Redesigning a helical minibinder against ribosomal protein L21

Target, 50S ribosomal protein L21 from Candidatus Daviesbacteria (possibly one domain of it): MDWVIFELGGRQYQIRPGEELEVDRLPDSTKKLSLDKILMLSEKGKIELGKPYIKKNLSVEVVKNVRHKKIRVATYKAKSNERKVMGQRREVTIVKLLP
Starting binder, a minibinder of 89 residues: MLREVFIEALELLKEALDEGNAEYAYRLIQLIRIVLEIAKDEGILKEEEAESMIRDLEKVLGGGDKEFVKENKELAKEYADRYIEIISQ

Modelled complex:
């Protein structure tokens, strides 16, 4: 398998065998994720396009969950007199497609 | 071949736009953007060409607004026709 494009949580991702990939955070209990929304794949140069999805049994393993460094987004230029600081932490899960 | 599947995705995009299926059109544009990155990485398209096409598609995506895709239907179809012509050689 050369690569797979799949949809998860409204986002589309490309993953290759042996590659680690950041996806939006998955529940802590998730150790393995079945890919049920496969949009496109390549195997030995042969490419298949889903219409809308390819029916294939593929899974990725969860490697770890990561919380990225807090990014402080500058405040509202708001109607309100109160200033709010939105602390944004991008939480992601690292997944891997085994070779 | 990636080229043939790319053309197929672009034709499906035009169909989705003609049918008013904004959700499917949006999904197809996002998929085509990823395919352009792959085509660039595999050397099928020159880097400048692929990056220009990606920038064009990002204009049509409107930051994730599916209704923006619908409002830009004619522009999206124009890009699709142009990309099909380029890829077809």
């Amino acid at each position: 398998m050369d690569w797979v494009i799949f949809e998860l949580g409204g986002r589309q991702y490309q993953i290759r065998p042996g590659e680690e990939l950041e996806v939006d955070r998955l529940p802590d209990s998730t150790k393995k994720l079945s890919l049920d929304k496969i949009l496109m794949l390549s195997e030995k140069g042969k490419i298949e396009l889903g219409k809308p999805y390819i029916k294939k049994n593929l899974s990725v393993e969860v490697v770890k969950n990561v919380r990225h460094k807090k990014i402080r987004v500058a405040t509202y230029k708001a109607k309100s007199n109160e200033r709010k600081v939105m602390g944004q932490r991008r939480e992601v899960t690292i997944v891997k497609l085994l070779p | 071949m990636l080229r043939e599947v790319f053309i197929e995705a672009l034709e499906l995009l035009k169909e989705a736009l003609d049918e008013g299926n904004a959700e499917y059109a949006y999904r197809l544009i996002q998929l085509i953007r990823i395919v352009l990155e792959i085509a660039k990485d595999e050397g099928i398209l020159k880097e400048e060409e692929a990056e220009s096409m990606i920038r064009d598609l990002e204009k049509v995506l409107g930051g994730g607004d599916k209704e923006f895709v619908k409002e830009n239907k004619e522009l999206a179809k124009e890009y699709a026709d142009r990309y099909i012509e380029i890829i077809s050689q």

The site on the target is mostly β-strand, and much of it is greasy: Trp3, Ile5, Leu39, Met40, Ile47 and Leu49. Polar and charged residues sit among these, notably Glu7, Gln12 and Gln14, and a loop carries Gly45, Gly50, Lys51 and Pro52. The binder covers the site with two helices. From helix 1, its Leu2 packed on the target's Ile47, Val5 on Met40, Ile47 and Leu49, and Glu8 on Leu49 and Lys51, with a salt bridge to Lys51. Leu12 also rested on Lys51. From helix 2, Arg27 formed a salt bridge with Glu7, Leu31 packed on Ile5 and Met40, Ile34 on Ile5 and Gln12, Val35 on Met40, and Ile38 on Trp3 and Gln14. The backbones of Arg27 and Leu31 each hydrogen-bonded to Gln12.

Every structure and every verdict on binding here came from a structure prediction model's confidence in the interface; nothing was tested at the bench. Each trial changed the incumbent, the best design so far, and a mutation was kept only if it was predicted to improve on it.

Trial 1 was Val5Met, in helix 1. The model suggested that it left affinity for the target much lower than before, so the starting design stayed the incumbent. Val5 had packed on the target's Met40, Ile47 and Leu49. With Met5 the model settled on no pose firm enough to show what replaced those contacts. Methionine is also hydrophobic but longer, so the likeliest problem is lack of room.

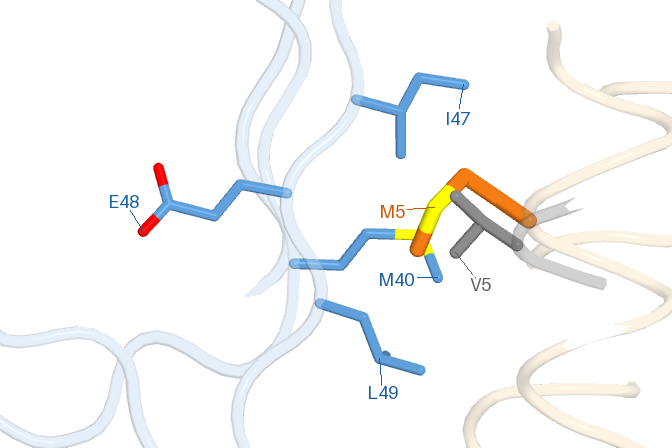
Close-up of Val5Met near the target's Met40, Ile47, Glu48 and Leu49, with the old side chain in gray, the new one in orange and the target's residues in blue. Here and below, any dashes link polar atoms that lie close in one sampled model; only those that persist from model to model count as bonds in the text.

Trial 2 was Ile38Leu, in helix 2. My read was a probable loss in affinity, and the mutation was dropped. Ile38 had packed on the target's Trp3 and Gln14; the placement of Leu38 was too uncertain to interpret. The two side chains are equally greasy and equal in size, differing only in where they branch, so shape may matter here.

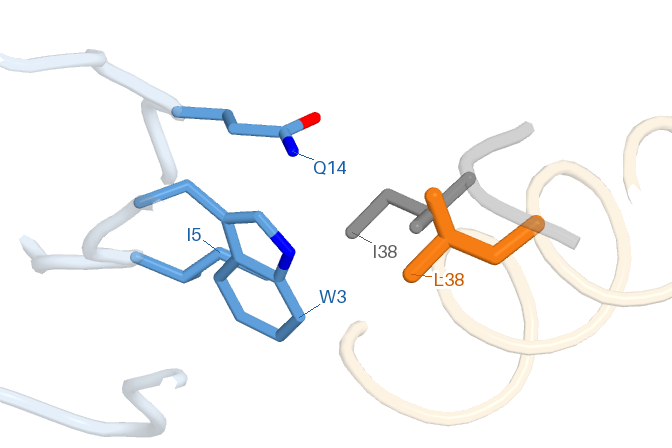
Close-up of Ile38Leu near the target's Trp3, Ile5 and Gln14.

Trial 3 was Ile38Phe, at the same position. The predicted outcome was a large loss of binding to the target, and the incumbent kept Ile38. An aromatic ring might have been expected to suit the target's Trp3, but no reliable pose emerged to show such a contact. Phenylalanine is bulkier than isoleucine, and the space beside Trp3 and Gln14 may not accommodate it.

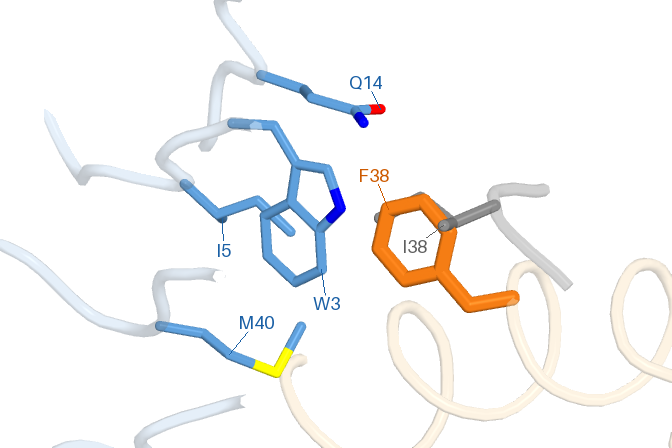
Close-up of Ile38Phe near the target's Trp3, Ile5, Gln14 and Met40.

Trial 4 was Gln30Asn, in helix 2. Predicted affinity came out at parity, so the mutation was not carried forward. Gln30 had only grazed the target's Gly10 and Gln12, whereas Asn30 packed on Gln12. Leu31 also gained contact with Leu39, but the backbone hydrogen bonds from Arg27 and Leu31 to Gln12 disappeared. These gains and losses may have offset each other.

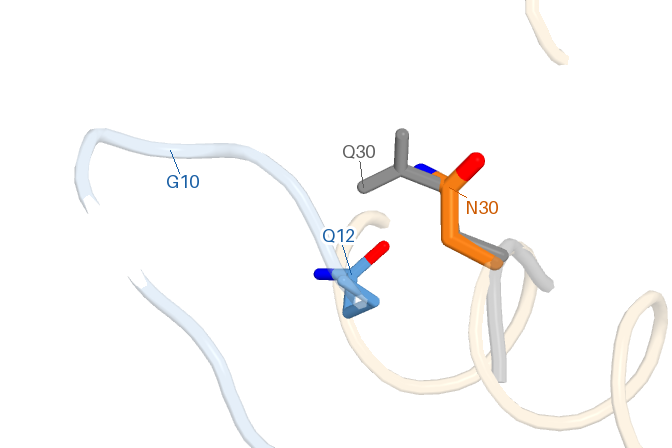
Close-up of Gln30Asn near the target's Gly10 and Gln12.

Trial 5 was Glu8Tyr, in helix 1. Logged against the incumbent, it was predicted to be far worse, and Glu8 stayed. Glu8 had packed on the target's Leu49 and Lys51 and paired its negative charge with the positive charge of Lys51. Tyrosine has no such charge to offer, which probably contributed to the loss, although the model gave no dependable view of Tyr8.

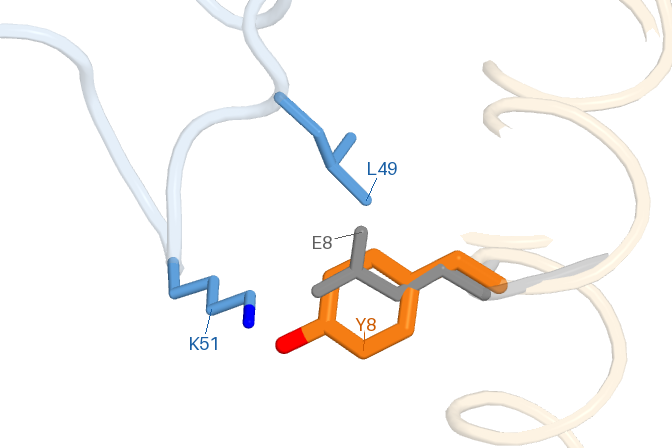
Close-up of Glu8Tyr, laid onto the earlier design's pose, near the target's Leu49 and Lys51.

Trial 6 was Leu2Tyr, near the start of helix 1. The model suggested that it left affinity lower than before, and it was rejected. Leu2 had packed on the target's Ile47. Tyrosine is larger and carries a polar hydroxyl, either of which could suit this greasy neighbor less well. The pose was too unsure to say which mattered.

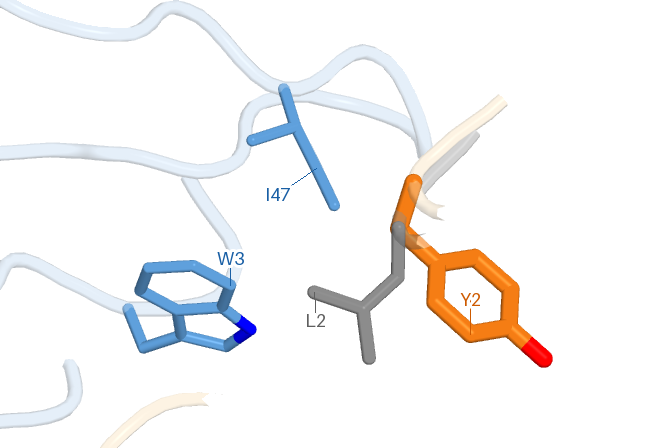
Close-up of Leu2Tyr near the target's Trp3 and Ile47.

Trial 7 was Val35Tyr, in helix 2. My read was probably a large loss in affinity, so the incumbent was unchanged. Val35 is a compact hydrophobic residue that had packed on the target's Met40. Tyrosine is much bulkier, and crowding is the simplest explanation, though the model could not place the new side chain with confidence.

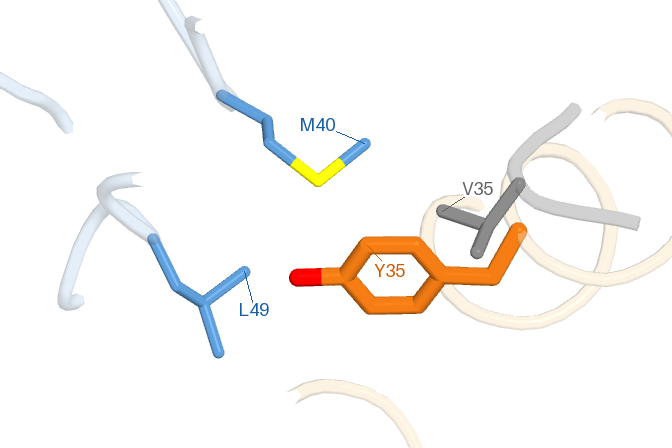
Close-up of Val35Tyr near the target's Met40 and Leu49.

Trial 8 was Leu31Glu, in helix 2. The predicted outcome was a large loss of binding to the target, and Leu31 was retained. Leu31 had packed on the target's Ile5 and Met40 while its backbone hydrogen-bonded to Gln12. Glutamate would bring a negative charge to a hydrophobic patch, which is probably costly. No trustworthy arrangement of the mutant was available to check this.

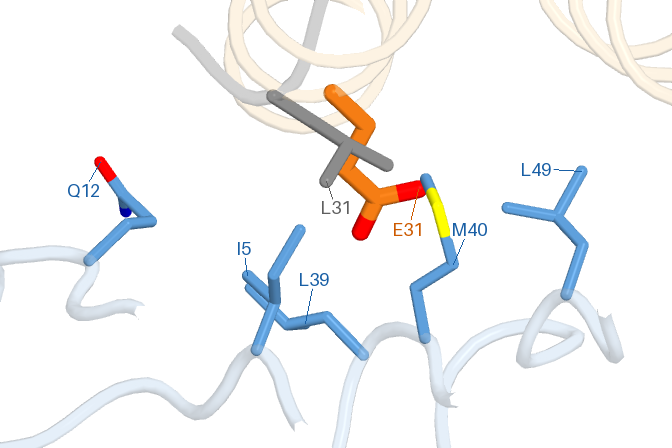
Close-up of Leu31Glu near the target's Ile5, Gln12, Leu39, Met40 and Leu49.

Trial 9 was Ala9Met, in helix 1. Predicted affinity was at parity, and the incumbent kept Ala9. The alanine had only brushed the target's Leu49, while Met9 packed on both Met40 and Leu49, and Leu31 picked up Leu39. Against that, Arg27 lost its salt bridge with Glu7 and its backbone hydrogen bond to Gln12. The added greasy contact may simply have been balanced by those polar losses.

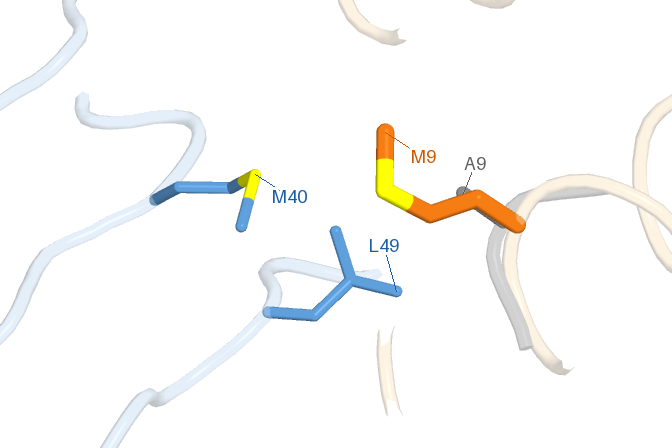
Close-up of Ala9Met near the target's Met40 and Leu49.

Trial 10 was Val5Phe, back at position 5. Logged against the incumbent, it was predicted to be far worse, and Val5 remained. The valine's contacts with the target's Met40, Ile47 and Leu49 gave way to a pose too doubtful to read. Like the methionine tried earlier, phenylalanine is hydrophobic but larger than valine, which again points to limited space.

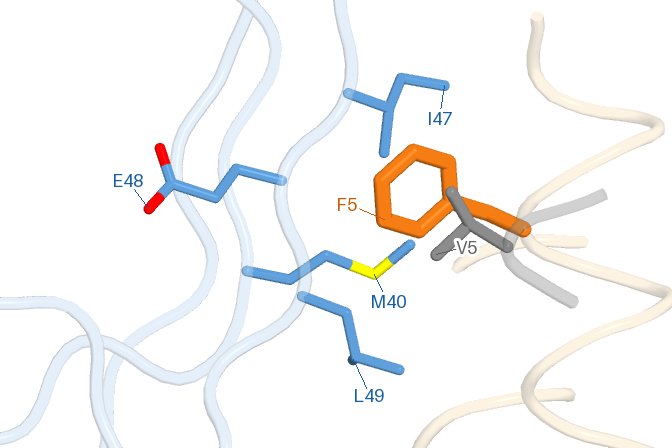
Close-up of Val5Phe near the target's Met40, Ile47, Glu48 and Leu49.

Trial 11 was Gln30Tyr, in helix 2. The model suggested that it left affinity about where it was, so it was not adopted. Tyr30 packed on the target's Gln12, which Gln30 had merely grazed. Leu31 gained Leu39 and Ile34 gained Met40, but in helix 1 Leu2 lost Ile47 and Val5 lost Met40 and Leu49. Contact appears to have moved from one helix to the other without a net benefit.

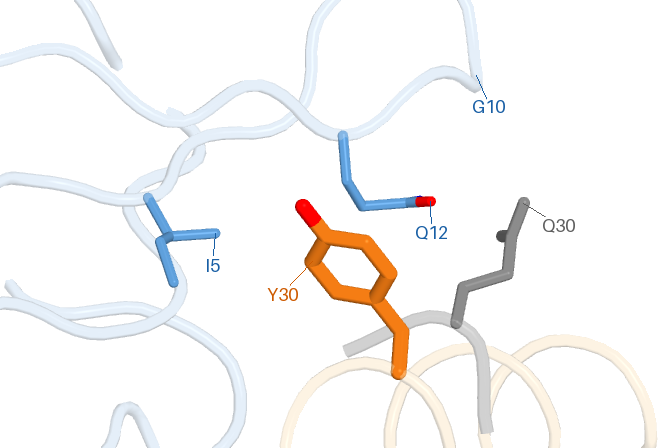
Close-up of Gln30Tyr near the target's Ile5, Gly10 and Gln12.

Trial 12 was Ile38Thr, in helix 2. My read was probably a large loss in affinity, and Ile38 was kept. Threonine is smaller and more polar than isoleucine, so it probably offers less hydrophobic contact to the target's Trp3. Again, the model did not commit to a pose that would show how Thr38 sat.

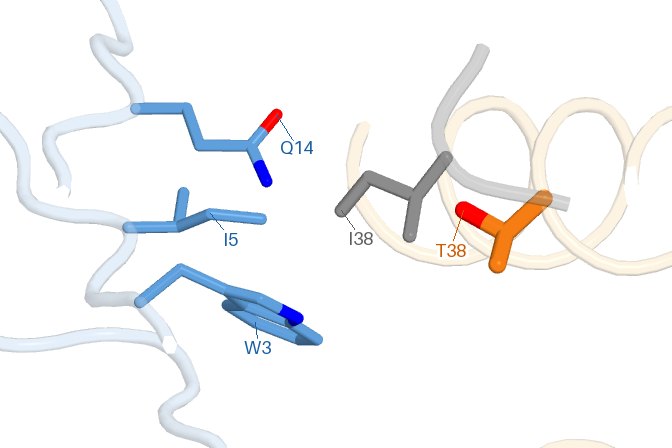
Close-up of Ile38Thr near the target's Trp3, Ile5 and Gln14.

Trial 13 was Val5Gly, in helix 1. The predicted outcome was a gain in binding to the target, and this design became the new incumbent. Gly5 only skimmed the target's Met40 and Ile47, where Val5 had packed on them and on Leu49. Meanwhile Leu2 moved its packing from Ile47 to Trp3. Losing contact at position 5 does not itself explain a gain; removing the side chain may have relieved crowding.

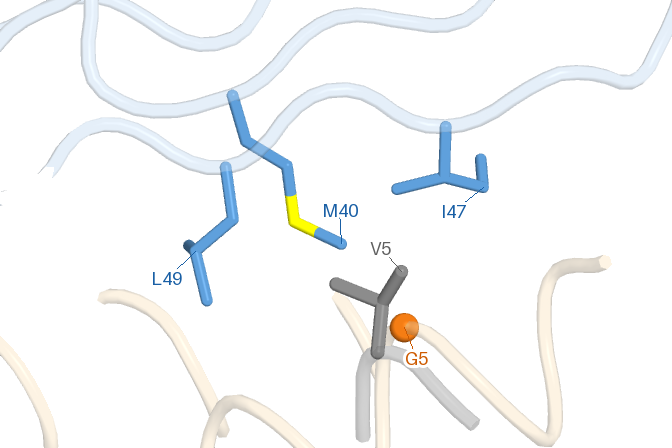
Close-up of Val5Gly near the target's Met40, Ile47 and Leu49.

Trial 14 was Leu2Gln, made with Gly5 in place. Predicted affinity showed a large loss, and Leu2 stayed. In this incumbent Leu2 packed on the target's Trp3. Glutamine is polar and probably a poorer partner for that large aromatic surface, although Gln2 could not be located with any certainty.

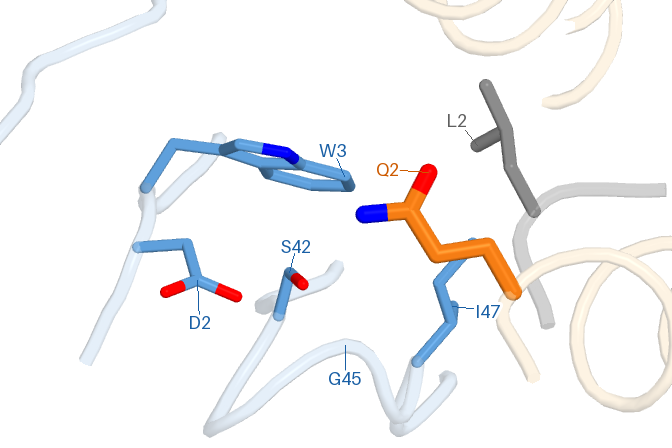
Close-up of Leu2Gln near the target's Asp2, Trp3, Ser42, Gly45 and Ile47.

Trial 15 was Met1Ser, in the loop ahead of helix 1. Logged against the incumbent, it was predicted to be better, and it was carried forward alongside Gly5. Met1 had packed on the target's Gly45, while Ser1 made only light contact with Gly45 and Ile47. The contacts therefore do not account for the gain. One possibility is that a long hydrophobic side chain was of little use beside a glycine.

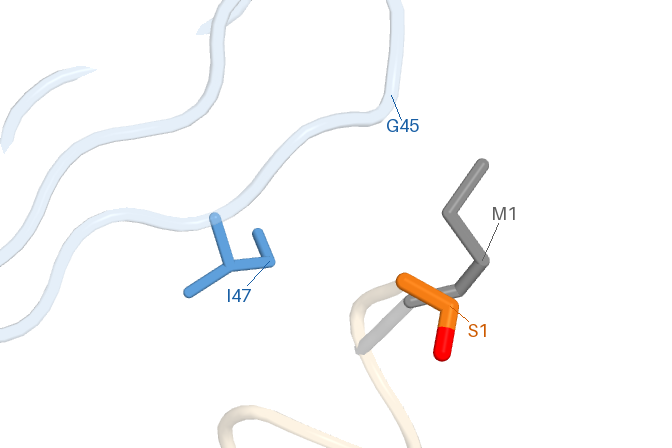
Close-up of Met1Ser near the target's Gly45 and Ile47.

Trial 16 was Glu8Arg, in helix 1. The model suggested that it left affinity lower than before, so Glu8 was kept. Glu8 had packed on the target's Leu49 and held a salt bridge with Lys51. Arg8 instead used its side chain to hydrogen-bond to the backbone of Ile47. Elsewhere, Arg27 gained packing on Leu39 and lost a hydrogen bond to Tyr53. Placing a positive charge near Lys51, where a negative one had been, is a likely reason for the loss.

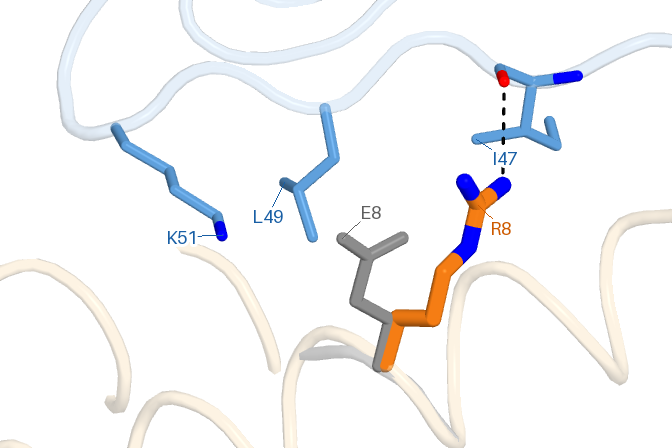
Close-up of Glu8Arg near the target's Ile47, Leu49 and Lys51.

Trial 17 was Leu31Ile, in helix 2. My read was a probable loss in affinity, and Leu31 remained. It had packed on the target's Ile5, Leu39 and Met40, with its backbone hydrogen-bonded to Gln12; Ile31 kept only the packing on Leu39. Gln30 gained packing on Gln12, but Arg27 lost its backbone hydrogen bond to that same residue. Isoleucine is just as greasy, so the difference in shape probably matters.

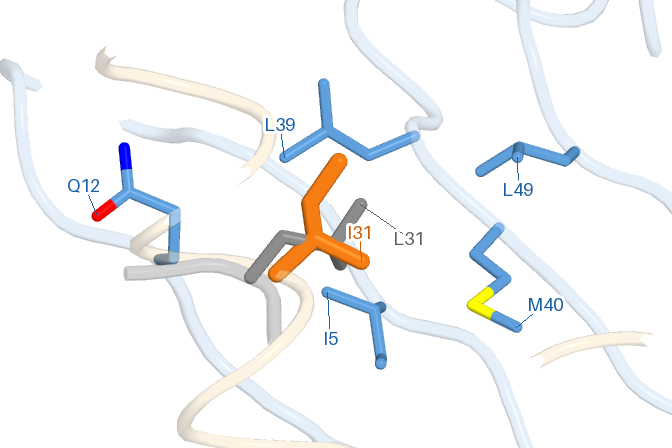
Close-up of Leu31Ile near the target's Ile5, Gln12, Leu39, Met40 and Leu49.

Trial 18 was Gly5Ala, in helix 1. The predicted outcome was a loss of binding to the target, and Gly5 stayed. Ala5 packed on the target's Ile47, which Gly5 had barely met, and Glu8 gained packing on Lys51. Leu2, however, returned from Trp3 to Ile47. Even a small side chain at position 5 may be more than this spot prefers.

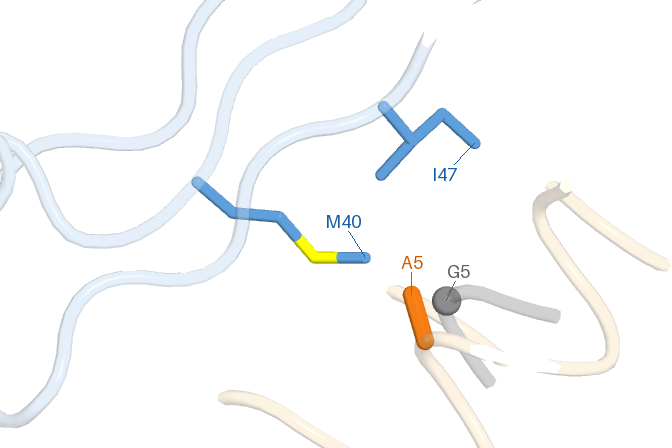
Close-up of Gly5Ala near the target's Met40 and Ile47.

Trial 19 was Arg27Thr, in helix 2. Predicted affinity showed a gain, and the mutation was accepted. Arg27 had made a salt bridge with the target's Glu7, a hydrogen bond to Tyr53 and a backbone hydrogen bond to Gln12. Thr27 gave these up and packed on Leu39. Glu8 gained Lys51 and Gln30 gained Gln12, while Leu12 lost Lys51 and Leu31 lost its backbone hydrogen bond. The contacts do not settle why this was favorable; a smaller, uncharged side chain may fit better beside Leu39.

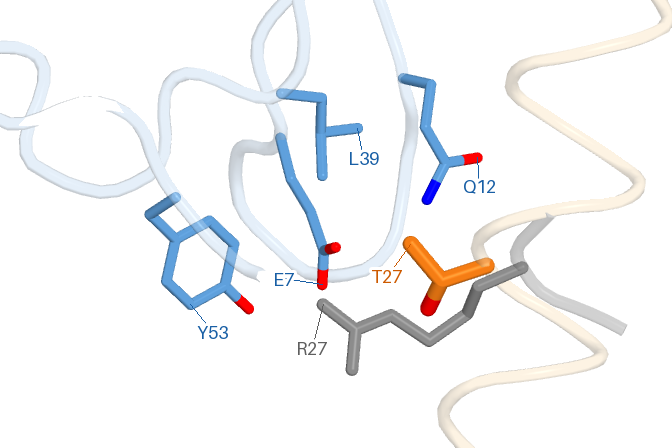
Close-up of Arg27Thr near the target's Glu7, Gln12, Leu39 and Tyr53.

The best design overall was therefore the one carrying Val5Gly, Met1Ser and Arg27Thr, predicted to bind far better than the start.

Final binder: SLREGFIEALELLKEALDEGNAEYAYTLIQLIRIVLEIAKDEGILKEEEAESMIRDLEKVLGGGDKEFVKENKELAKEYADRYIEIISQ

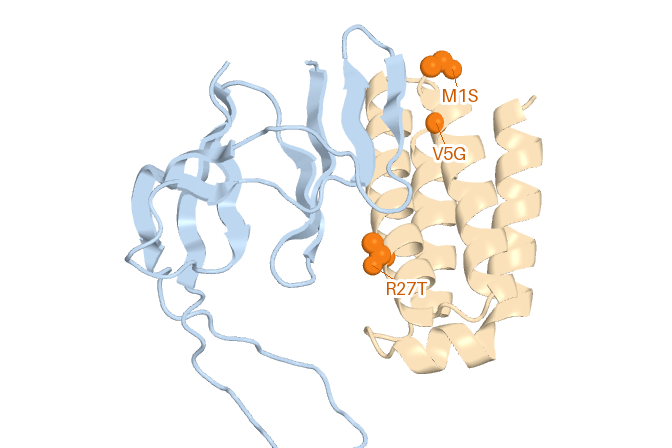
The whole final complex, with the target in pale blue, the binder in pale orange and the side chains that differ from the start shown as orange spheres.

What does this target want from a binder? The predictions favor a hydrophobic core from helix 2: Leu31 over the target's Ile5, Leu39 and Met40, Val35 on Met40, and Ile38 against Trp3 and Gln14. At 31 and 38, even a swap between leucine and isoleucine was predicted to cost affinity, and tyrosine at 35 cost far more. Ile34 packs on Ile5 and Gln12 in the final model, but it was never varied.

Helix 1 should bring leucine at position 2, glycine at 5 and glutamate at 8. Leu2 now meets Trp3, and neither tyrosine nor glutamine was a good replacement in the background where it was tried. At position 5, methionine and phenylalanine fell well below valine, glycine rose above it, and alanine fell below glycine, so bulk there is best avoided. Glu8 answers the positive charge of Lys51, and both tyrosine and arginine were predicted to be worse.

Some positions are more forgiving or less understood. Position 30 accepted glutamine, asparagine or tyrosine, and position 9 accepted alanine or methionine, with little predicted difference. Serine at 1 and threonine at 27 were each favored over the original residue, but on one comparison apiece and without a clear explanation from the contacts. More contact did not reliably mean a better prediction: at this site, fit seems to matter more than size.